The nanobody covered a mostly helical surface of its target, a VapC family toxin from a type II toxin-antitoxin system of Prosthecobacter sp. On this surface, leucine, valine and alanine side chains lay among glutamines and charged residues.

Target sequence: MRVFLDTNILLDVLEQRAPHDADSLNVLQCCGTRGHQVFMAWHSLANVFYIYGLKAGEATARKALQELLQVVTIATVGHEQALRAFTLGFTDLEDALQTVSAESCSAQCIITRNGPDFAASPVPVLTPVEFLLQYP

Starting nanobody sequence: QVQLVESGGGLVQAGDSLRLSCAASGRDMILYHIGWFRQAPGKERERVASILWLTGDTDYADSVKGRFTISRDNAKRTLYLQMNTLKPEDTAVYYCAAEDYEGYYYWGQGTQVTVSS

Predicted starting complex, target first:
């Protein structure tokens, strides 16, 4: 299946954000084992680099992101997806941008710990635990 | 889907150093905690050190802190265990290992380390 990751799922793994990091890492491992395609937003790359780089340093963040791109694919978006993001009724525009990115790669679900933040999403939303239970 | 091959074991004297290598392969290996376990004769296998490949974050058993260093080389896909100030009680078969999300371990074949007094 095609699975889209919220930026915070990536940060859970990279920053080892206890107690959530184990479940977020298990989603990535499960997808690799089951042959699911995993996607992230283009703008998440920049956000992760900035946030993780503050904690671990830029050289470390750059190396980790290069490795991550071997197992996660950037969803392709353009001007029309950006315009659509403003129509979805999200409080947080960044979450709308992630949602249109998930639509653009035909993702069957968005994985996030913050389900209420994605209430306006037309793409189904699962927590890491919900995903692992529903798609073992 | 992770394959692991150890090398670098041998016979050394107490106080000596030795470096173990583990060649790791598999597309998804970067998502794993990969590390070293050891098993002395008549004892259970015990964790020595581990690293999350993606981030480089490490963890060590108390018995080896300050003496052993785990590292990895991304380009070579190789895990290292630098063992300094070796003691006879470090004598064991050393295994490279990775644990998947289902609780399965991928094990190497092991490499013998013998420390004589």
């Amino acid at each position: 299946m095609r699975v889209f990751l919220d930026t915070n799922i990536l940060l859970d793994v990279l920053e080892q954000r206890a107690p959530h990091d184990a479940d977020s890492l298990n989603v990535l491992q499960c997808c690799g084992t089951r042959g699911h395609q995993v996607f992230m937003a283009w703008h998440s790359l920049a956000n992760v680099f900035y946030i993780y780089g503050l904690k671990a340093g830029e050289a470390t963040a750059r190396k980790a992101l290069q490795e991550l791109l071997q197992v996660v694919t950037i969803a392709t978006v353009g001007h029309e997806q950006a315009l659509r993001a403003f129509t979805l009724g999200f409080t947080d525009l960044e979450d709308a941008l992630q949602t249109v990115s998930a639509e653009s790669c035909s993702a069957q679900c968005i994985i996030t710990r913050n389900g209420p933040d994605f209430a306006a999403s037309p793409v189904p939303v699962l927590t890491p635990v919900e995903f692992l239970l529903q798609y073992p | 889907q992770v394959q692991l091959v150890e090398s670098g074991g041998g016979l050394v004297q107490a106080g000596d150093s030795l470096r173990l290598s583990c060649a790791a392969s598999g597309r998804d290996m970067i998502l794993y905690h990969i590390g070293w376990f050891r098993q002395a004769p008549g004892k259970e296998r015990e964790r020595v050190a581990s690293i999350l490949w993606l981030t480089g974050d490490t963890d060590y058993a108390d018995s080896v802190k300050g003496r052993f260093t785990i590292s990895r080389d991304n380009a070579k896909r190789t895990l290292y265990l630098q063992m300094n100030t070796l003691k006879p009680e470090d004598t064991a078969v050393y295994y490279c290992a990775a644990e998947d999300y289902e609780g399965y371990y991928y094990w190497g074949q092991g490499t013998q380390v013998t420390v004589s007094s």

Residues were numbered sequentially along each chain, without an antibody numbering scheme. All structures and effects on binding were computed, not measured, and each verdict reflected how a predicted interface was rated.

At the start, the binder's CDR1 loop lay against target Leu28, Gln29, Gly32, Glu67 and Val71. CDR2 met target Leu14, Gln16, Ala64, Glu67 and Leu68, while CDR3 reached target Asn26, Gln29, Cys30 and Arg34. Framework Arg77 added a salt bridge to target Glu67 and a hydrogen bond to target Gln70. Each variant was made from, and compared with, the best binder so far, called the parent sequence.

The first variant carried Leu31→Phe in CDR1, and the modelled interface was essentially unchanged in quality. Leucine had rested against target Leu28, Gln29 and Val71. Phenylalanine exchanged the Gln29 packing for target Leu25 and Leu68 and kept the backbone hydrogen bond to Gln29. However, binder Leu54 lost contact with target Glu67 and Leu68, so gains and losses may have cancelled. Leucine was retained.

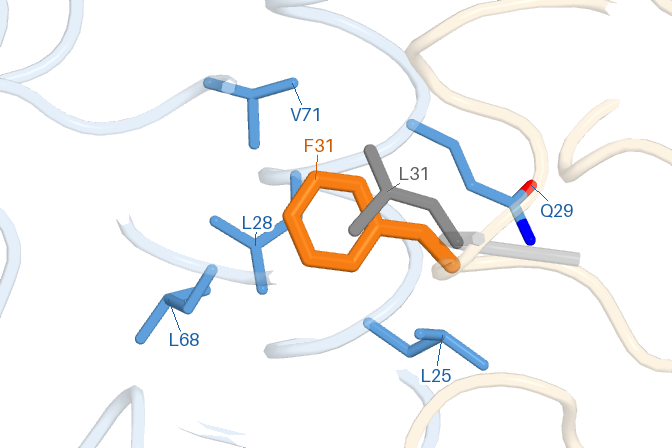
Leu31→Phe is shown with target Leu25, Leu28, Gln29, Leu68 and Val71, with the old side chain in gray, the new one in orange and target residues in blue. In every panel, a dashed line is a polar contact in that particular model; the text follows the consensus of the predictions, so the two can differ.

With Asp28→Trp in CDR1, the modelled interface improved. Aspartate had packed only against target Gly32, whereas tryptophan also reached target Val71, which binder Leu31 ceased to touch. Glycine leaves room on a helix surface, and a broad indole ring probably covered this spot and the nearby valine better than a small charged group. This variant became the parent sequence.

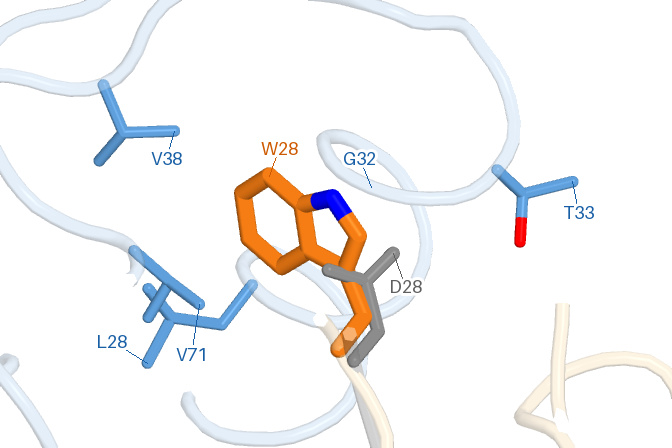
Asp28→Trp is shown with target Leu28, Gly32, Thr33, Val38 and Val71.

Ile30→Trp, in the same loop, was expected to hurt binding greatly. Isoleucine had lain against target Glu67 and Val71. Tryptophan formed hydrogen bonds to target Glu67 and Gln70 but left Val71. Elsewhere, binder Leu52 gained target Leu25, and binder Leu31 stopped packing against target Gln29. The new polar contacts apparently could not offset the disturbed packing, and isoleucine stayed.

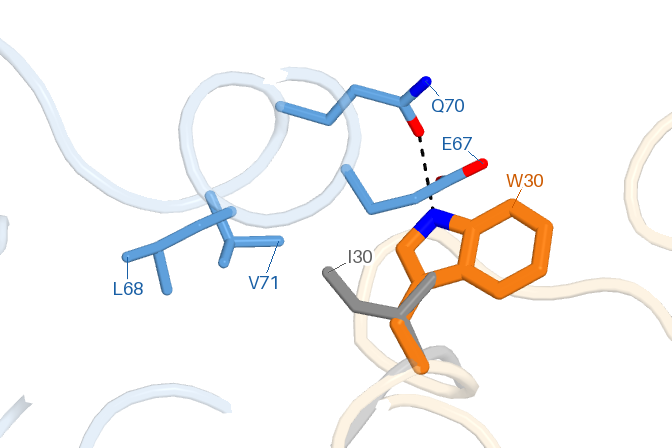
Ile30→Trp is shown beside target Glu67, Leu68, Gln70 and Val71.

When Leu31→Trp was introduced, the modelled interface deteriorated. Tryptophan preserved leucine's contacts with target Leu28 and Gln29 and added target Leu25, Leu68 and Val71, but binder Leu54 lost Leu68. As with phenylalanine, a large ring here seemed to compete with CDR2 for the same surface. The substitution was dropped.

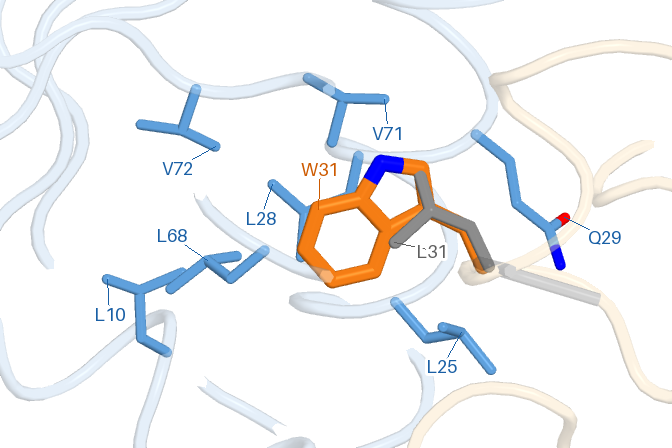
Leu31→Trp is shown among target residues including Leu25, Leu28, Gln29, Leu68 and Val71.

The CDR1 substitution Arg27→Gly was expected to hurt. In the parent sequence, arginine donated a hydrogen bond to the backbone of target Gln70 and lay against target Val71. Glycine made no lasting contact and may also have loosened the loop, so arginine was kept.

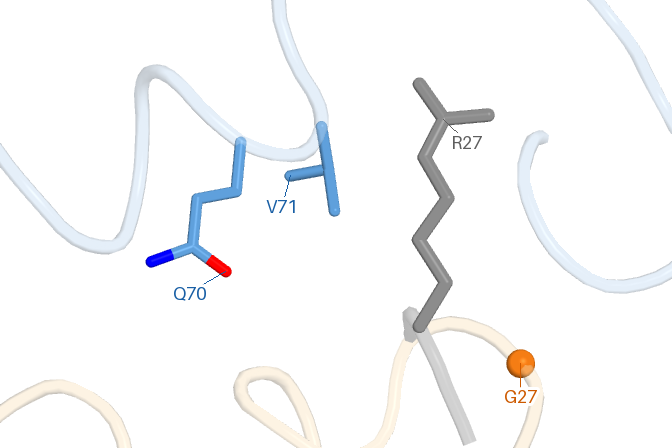
Arg27→Gly is shown near target Gln70 and Val71.

The next variant combined His33→Tyr in CDR1 with Leu54→Val in CDR2, and the modelled interface improved. Histidine had only grazed target Leu25, while the longer tyrosine packed against it and formed a hydrogen bond to target Gln16. Valine kept leucine's nonpolar partners, target Leu14, Ala64 and Leu68, and gave up Glu67. Binder Trp28 also gained target Cys31 and Val38, and binder Ile30 gained target Leu68, although binder Leu31 lost its packing against target Gln29. CDR1 may have settled more closely onto the surface, but neither substitution could be credited alone. Both entered the parent sequence.

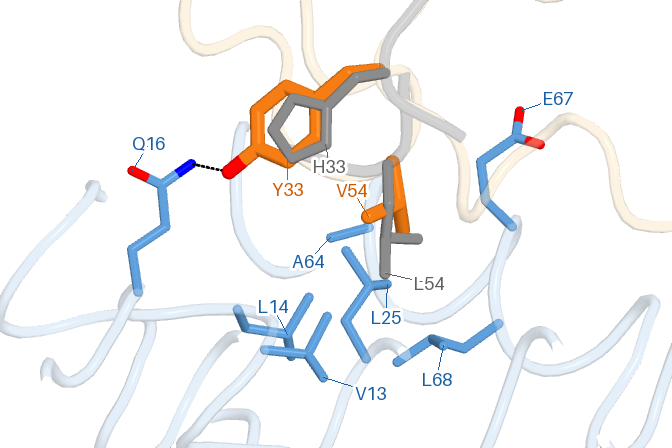
His33→Tyr and Leu54→Val are shown with target residues including Leu14, Gln16, Leu25, Ala64 and Leu68.

After Asp100→Gln in CDR3, the modelled interface deteriorated. Aspartate had only brushed target Gln29, and glutamine added an equally faint contact with target Thr33. The salt bridge from binder Glu102 to target Arg34 disappeared, perhaps a sign of a shifted loop, although that loss was not necessarily the cause. Aspartate remained.

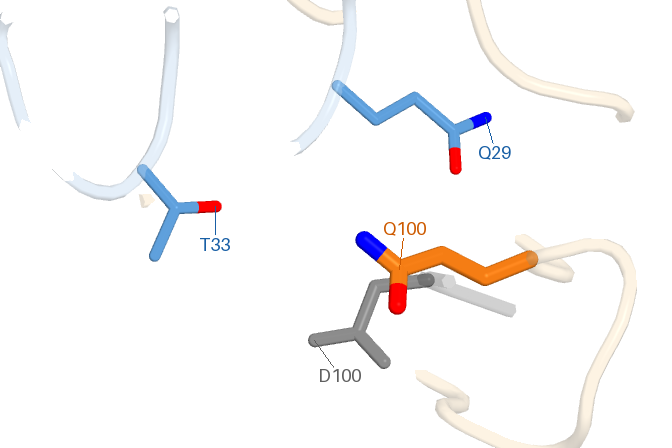
Asp100→Gln is shown beside target Gln29 and Thr33.

Glu102→Arg, also in CDR3, was expected to help. It replaced the salt bridge to target Arg34 with a positive charge close to that same arginine, normally an unfavorable arrangement. Meanwhile, binder Tyr101 gained packing against target Thr33, and binder Ile30 lost target Val71. A better seated Tyr101 might have contributed, but the contacts did not fully explain the result. The salt bridge was evidently dispensable in the model, and Arg102 joined the parent sequence.

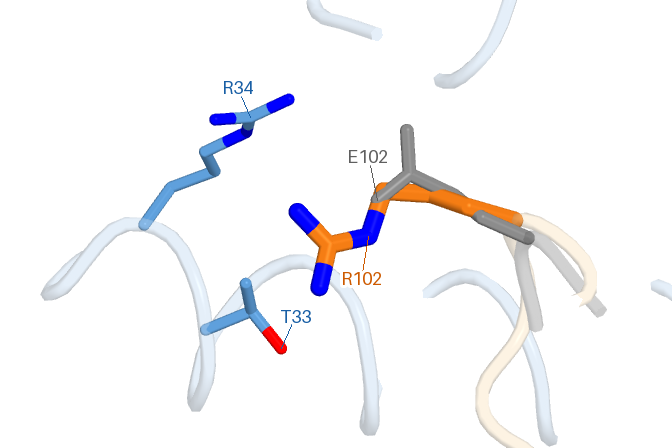
Glu102→Arg is shown beside target Thr33 and Arg34.

With Tyr32→Trp in CDR1, the modelled interface deteriorated sharply. Tyrosine had packed against target Gln29, whereas tryptophan only skimmed target Gln29 and Thr33. The bulkier ring probably could not occupy the same position, and the variant was set aside.

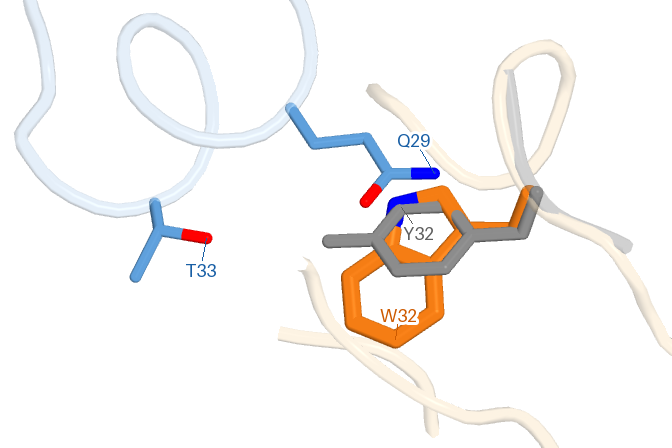
Tyr32→Trp is shown with target Gln29 and Thr33.

Together, Leu31→Trp in CDR1 and Tyr101→Arg in CDR3 were expected to hurt severely. Tryptophan left target Leu25, kept Leu28 and reached Leu10, Val13, Leu68 and Val71. Tyrosine had spanned target Asn26, Gln29, Cys30, Thr33 and Leu132 and formed a hydrogen bond to target Arg34. Arginine lost Thr33 and Leu132 and put a like charge in place of that bond. Among other shifts, binder Asn74 gained target Glu67, and binder Asp57 lost target Gln16. Tryptophan at position 31 had already been unfavorable in an earlier parent sequence, so the damage could not be assigned to arginine alone. Neither was kept.

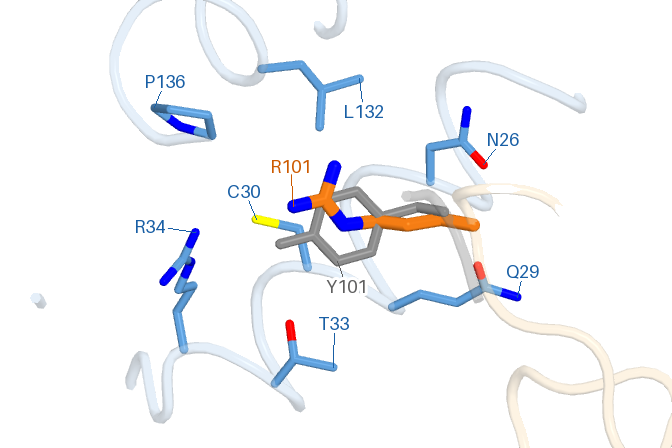
Tyr101→Arg is shown with target residues including Asn26, Gln29, Cys30, Thr33, Arg34 and Leu132.

Tyr32→Phe caused the modelled interface to deteriorate. Both rings packed against target Gln29, so the contacts offered no explanation. The tyrosine hydroxyl may have supported the loop or suited a partly exposed site. Tyrosine, preferred over both aromatic alternatives, stayed.

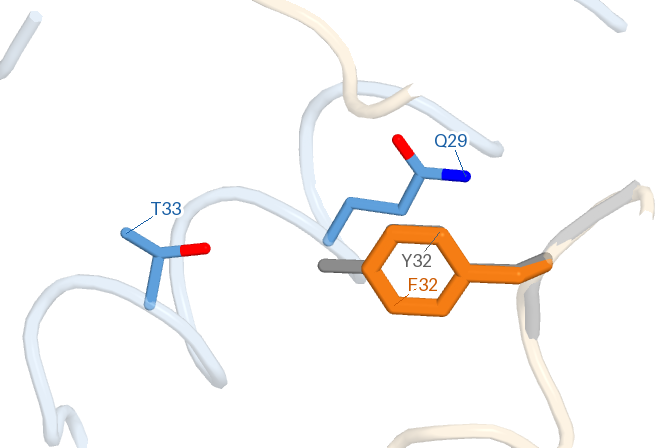
Tyr32→Phe is shown with target Gln29 and Thr33.

The substitution Trp28→Thr was expected to hurt greatly. In the parent sequence, tryptophan covered target Leu28, Cys31, Gly32, Val38 and Val71. With threonine, the binder could not be placed reliably, so no new contacts could be read. A short polar side chain was presumably unable to span this nonpolar patch, and tryptophan was retained.

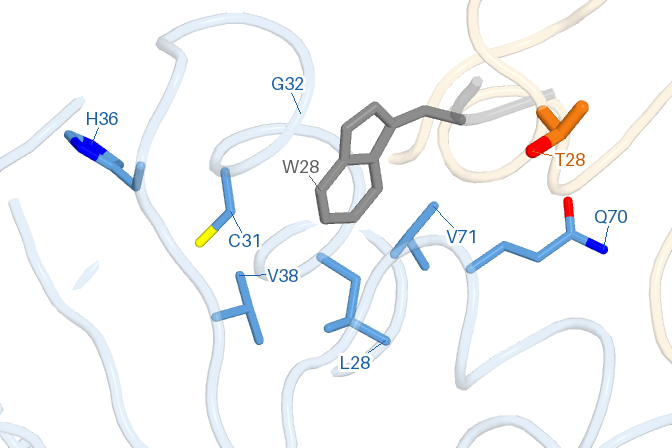
Trp28→Thr is shown with the variant overlaid on the parent's pose, near target residues including Leu28, Cys31, Gly32, Val38 and Val71.

When Trp28→Tyr was paired with Glu99→Tyr in CDR3, the modelled interface deteriorated. Binder Tyr28 held target Gly32 and Val71 but missed target Leu28, Cys31 and Val38. Position 99 made only glancing contact with target Gln29 before and after. Neighboring contacts rearranged too: binder Ile30 and Leu31 gained target Val71 as binder Arg27 lost it, and binder Tyr101 lost target Thr33. Reduced coverage by the smaller ring was a plausible cause, although the pairing left this unproven. Both substitutions were discarded.

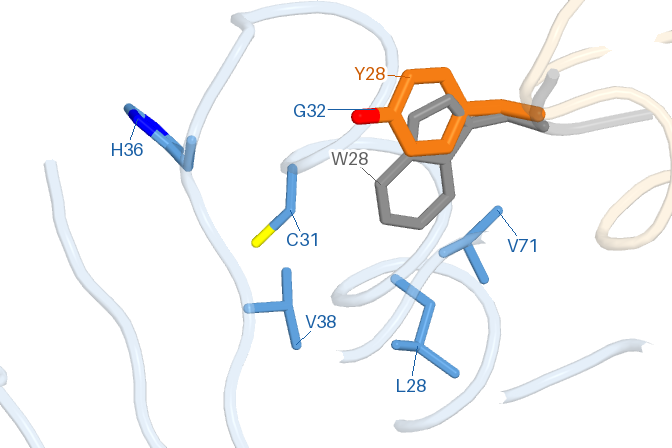
Trp28→Tyr is shown with target Leu28, Cys31, Gly32, His36, Val38 and Val71.

Arg27→Lys in CDR1 with Asp57→Arg in CDR2 was expected to make little difference. Lysine preserved the packing against target Val71 but lost the hydrogen bond to the backbone of target Gln70. Binder Arg57 packed against target Gln16, as aspartate had, and added a hydrogen bond to it, while binder Asn74 gained one to target Glu67. The substitutions may have offset each other or each been neutral. The parent sequence stood.

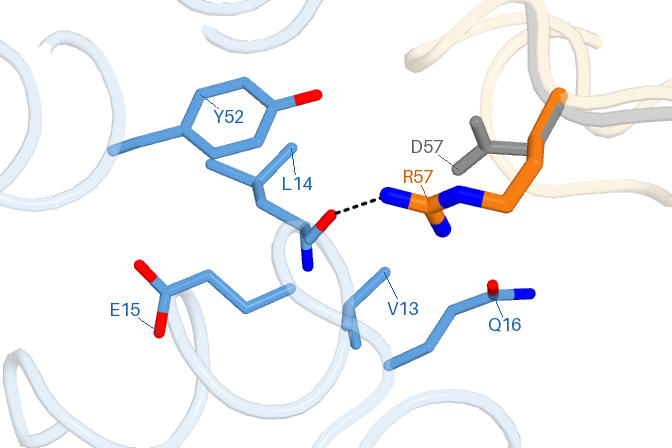
Asp57→Arg is shown with target Val13, Leu14, Glu15, Gln16 and Tyr52.

In a variant carrying Trp28→Phe and Tyr32→His, the modelled interface deteriorated markedly. No dependable binding orientation emerged, leaving the fate of the contacts around target Gly32 and Gln29 unknown. Both rings became smaller at positions already sensitive to replacement, so either or both could have been responsible. Neither substitution was carried forward.

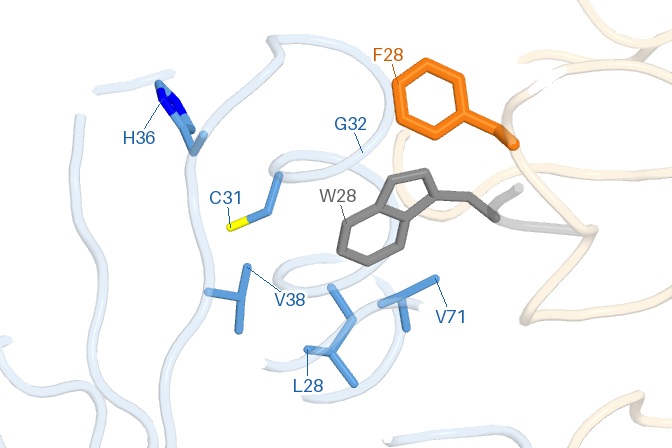
Trp28→Phe is shown with the variant overlaid on the parent's pose, near target Leu28, Cys31, Gly32, His36, Val38 and Val71.

The combination of Arg27→Glu and Tyr101→Ser was expected to hurt severely. Glutamate still touched target Val71 but could not donate arginine's hydrogen bond to the backbone of target Gln70. Serine formed hydrogen bonds to target Asn26 and Gln29, yet packed only against Asn26 and lost the bond to target Arg34. Binder Tyr33 and Asp57 also lost their packing against target Leu25 and Gln16, respectively, while binder Asn74 gained target Glu67. The lost packing probably outweighed the new polar contacts, though the share of each substitution was unknown. Both were rejected.

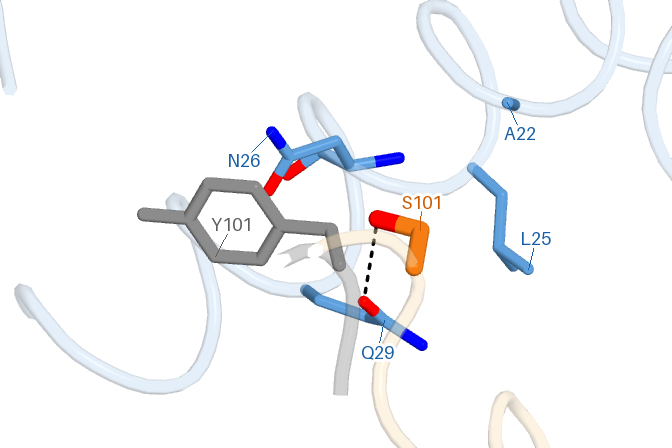
Tyr101→Ser is shown with the parent overlaid on the variant's pose, near target Ala22, Leu25, Asn26 and Gln29.

The best design overall carried Asp28→Trp, His33→Tyr, Leu54→Val and Glu102→Arg. Its interface was predicted with confidence and was greatly improved over that of the starting design.

Final nanobody sequence: QVQLVESGGGLVQAGDSLRLSCAASGRWMILYYIGWFRQAPGKERERVASILWVTGDTDYADSVKGRFTISRDNAKRTLYLQMNTLKPEDTAVYYCAAEDYRGYYYWGQGTQVTVSS

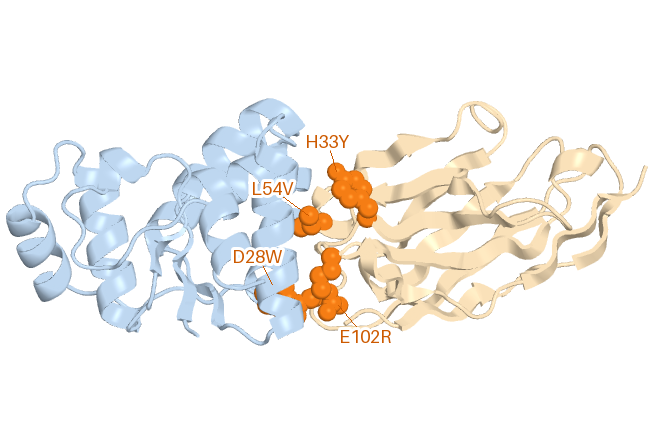
The whole final complex is shown with the target in pale blue, the binder in pale orange and the side chains that differ from the start as orange spheres.

For this target, the predictions favored an interface carried by well placed aromatic residues. Binder Trp28 covered the nonpolar patch around target Gly32, Val38 and Val71, binder Tyr32 rested on target Gln29, and binder Tyr101 stretched from target Asn26 to Arg34. Binder Tyr33, bridging target Gln16 and Leu25, was favored as a pair with the compact Val54 against target Leu14, Ala64 and Leu68. Supporting these were aliphatic side chains at binder positions 30 and 31, a long basic residue at 27, aspartate at 100 and, despite the nearby positive charge, arginine at 102.

The predictions disfavored tryptophan at binder positions 30, 31 and 32, glycine at 27, and every variant that replaced Trp28, Tyr32 or Tyr101, although Tyr101 was only changed alongside other substitutions. Extra bulk or new hydrogen bonds were generally not expected to help when they came at the cost of the packing around them.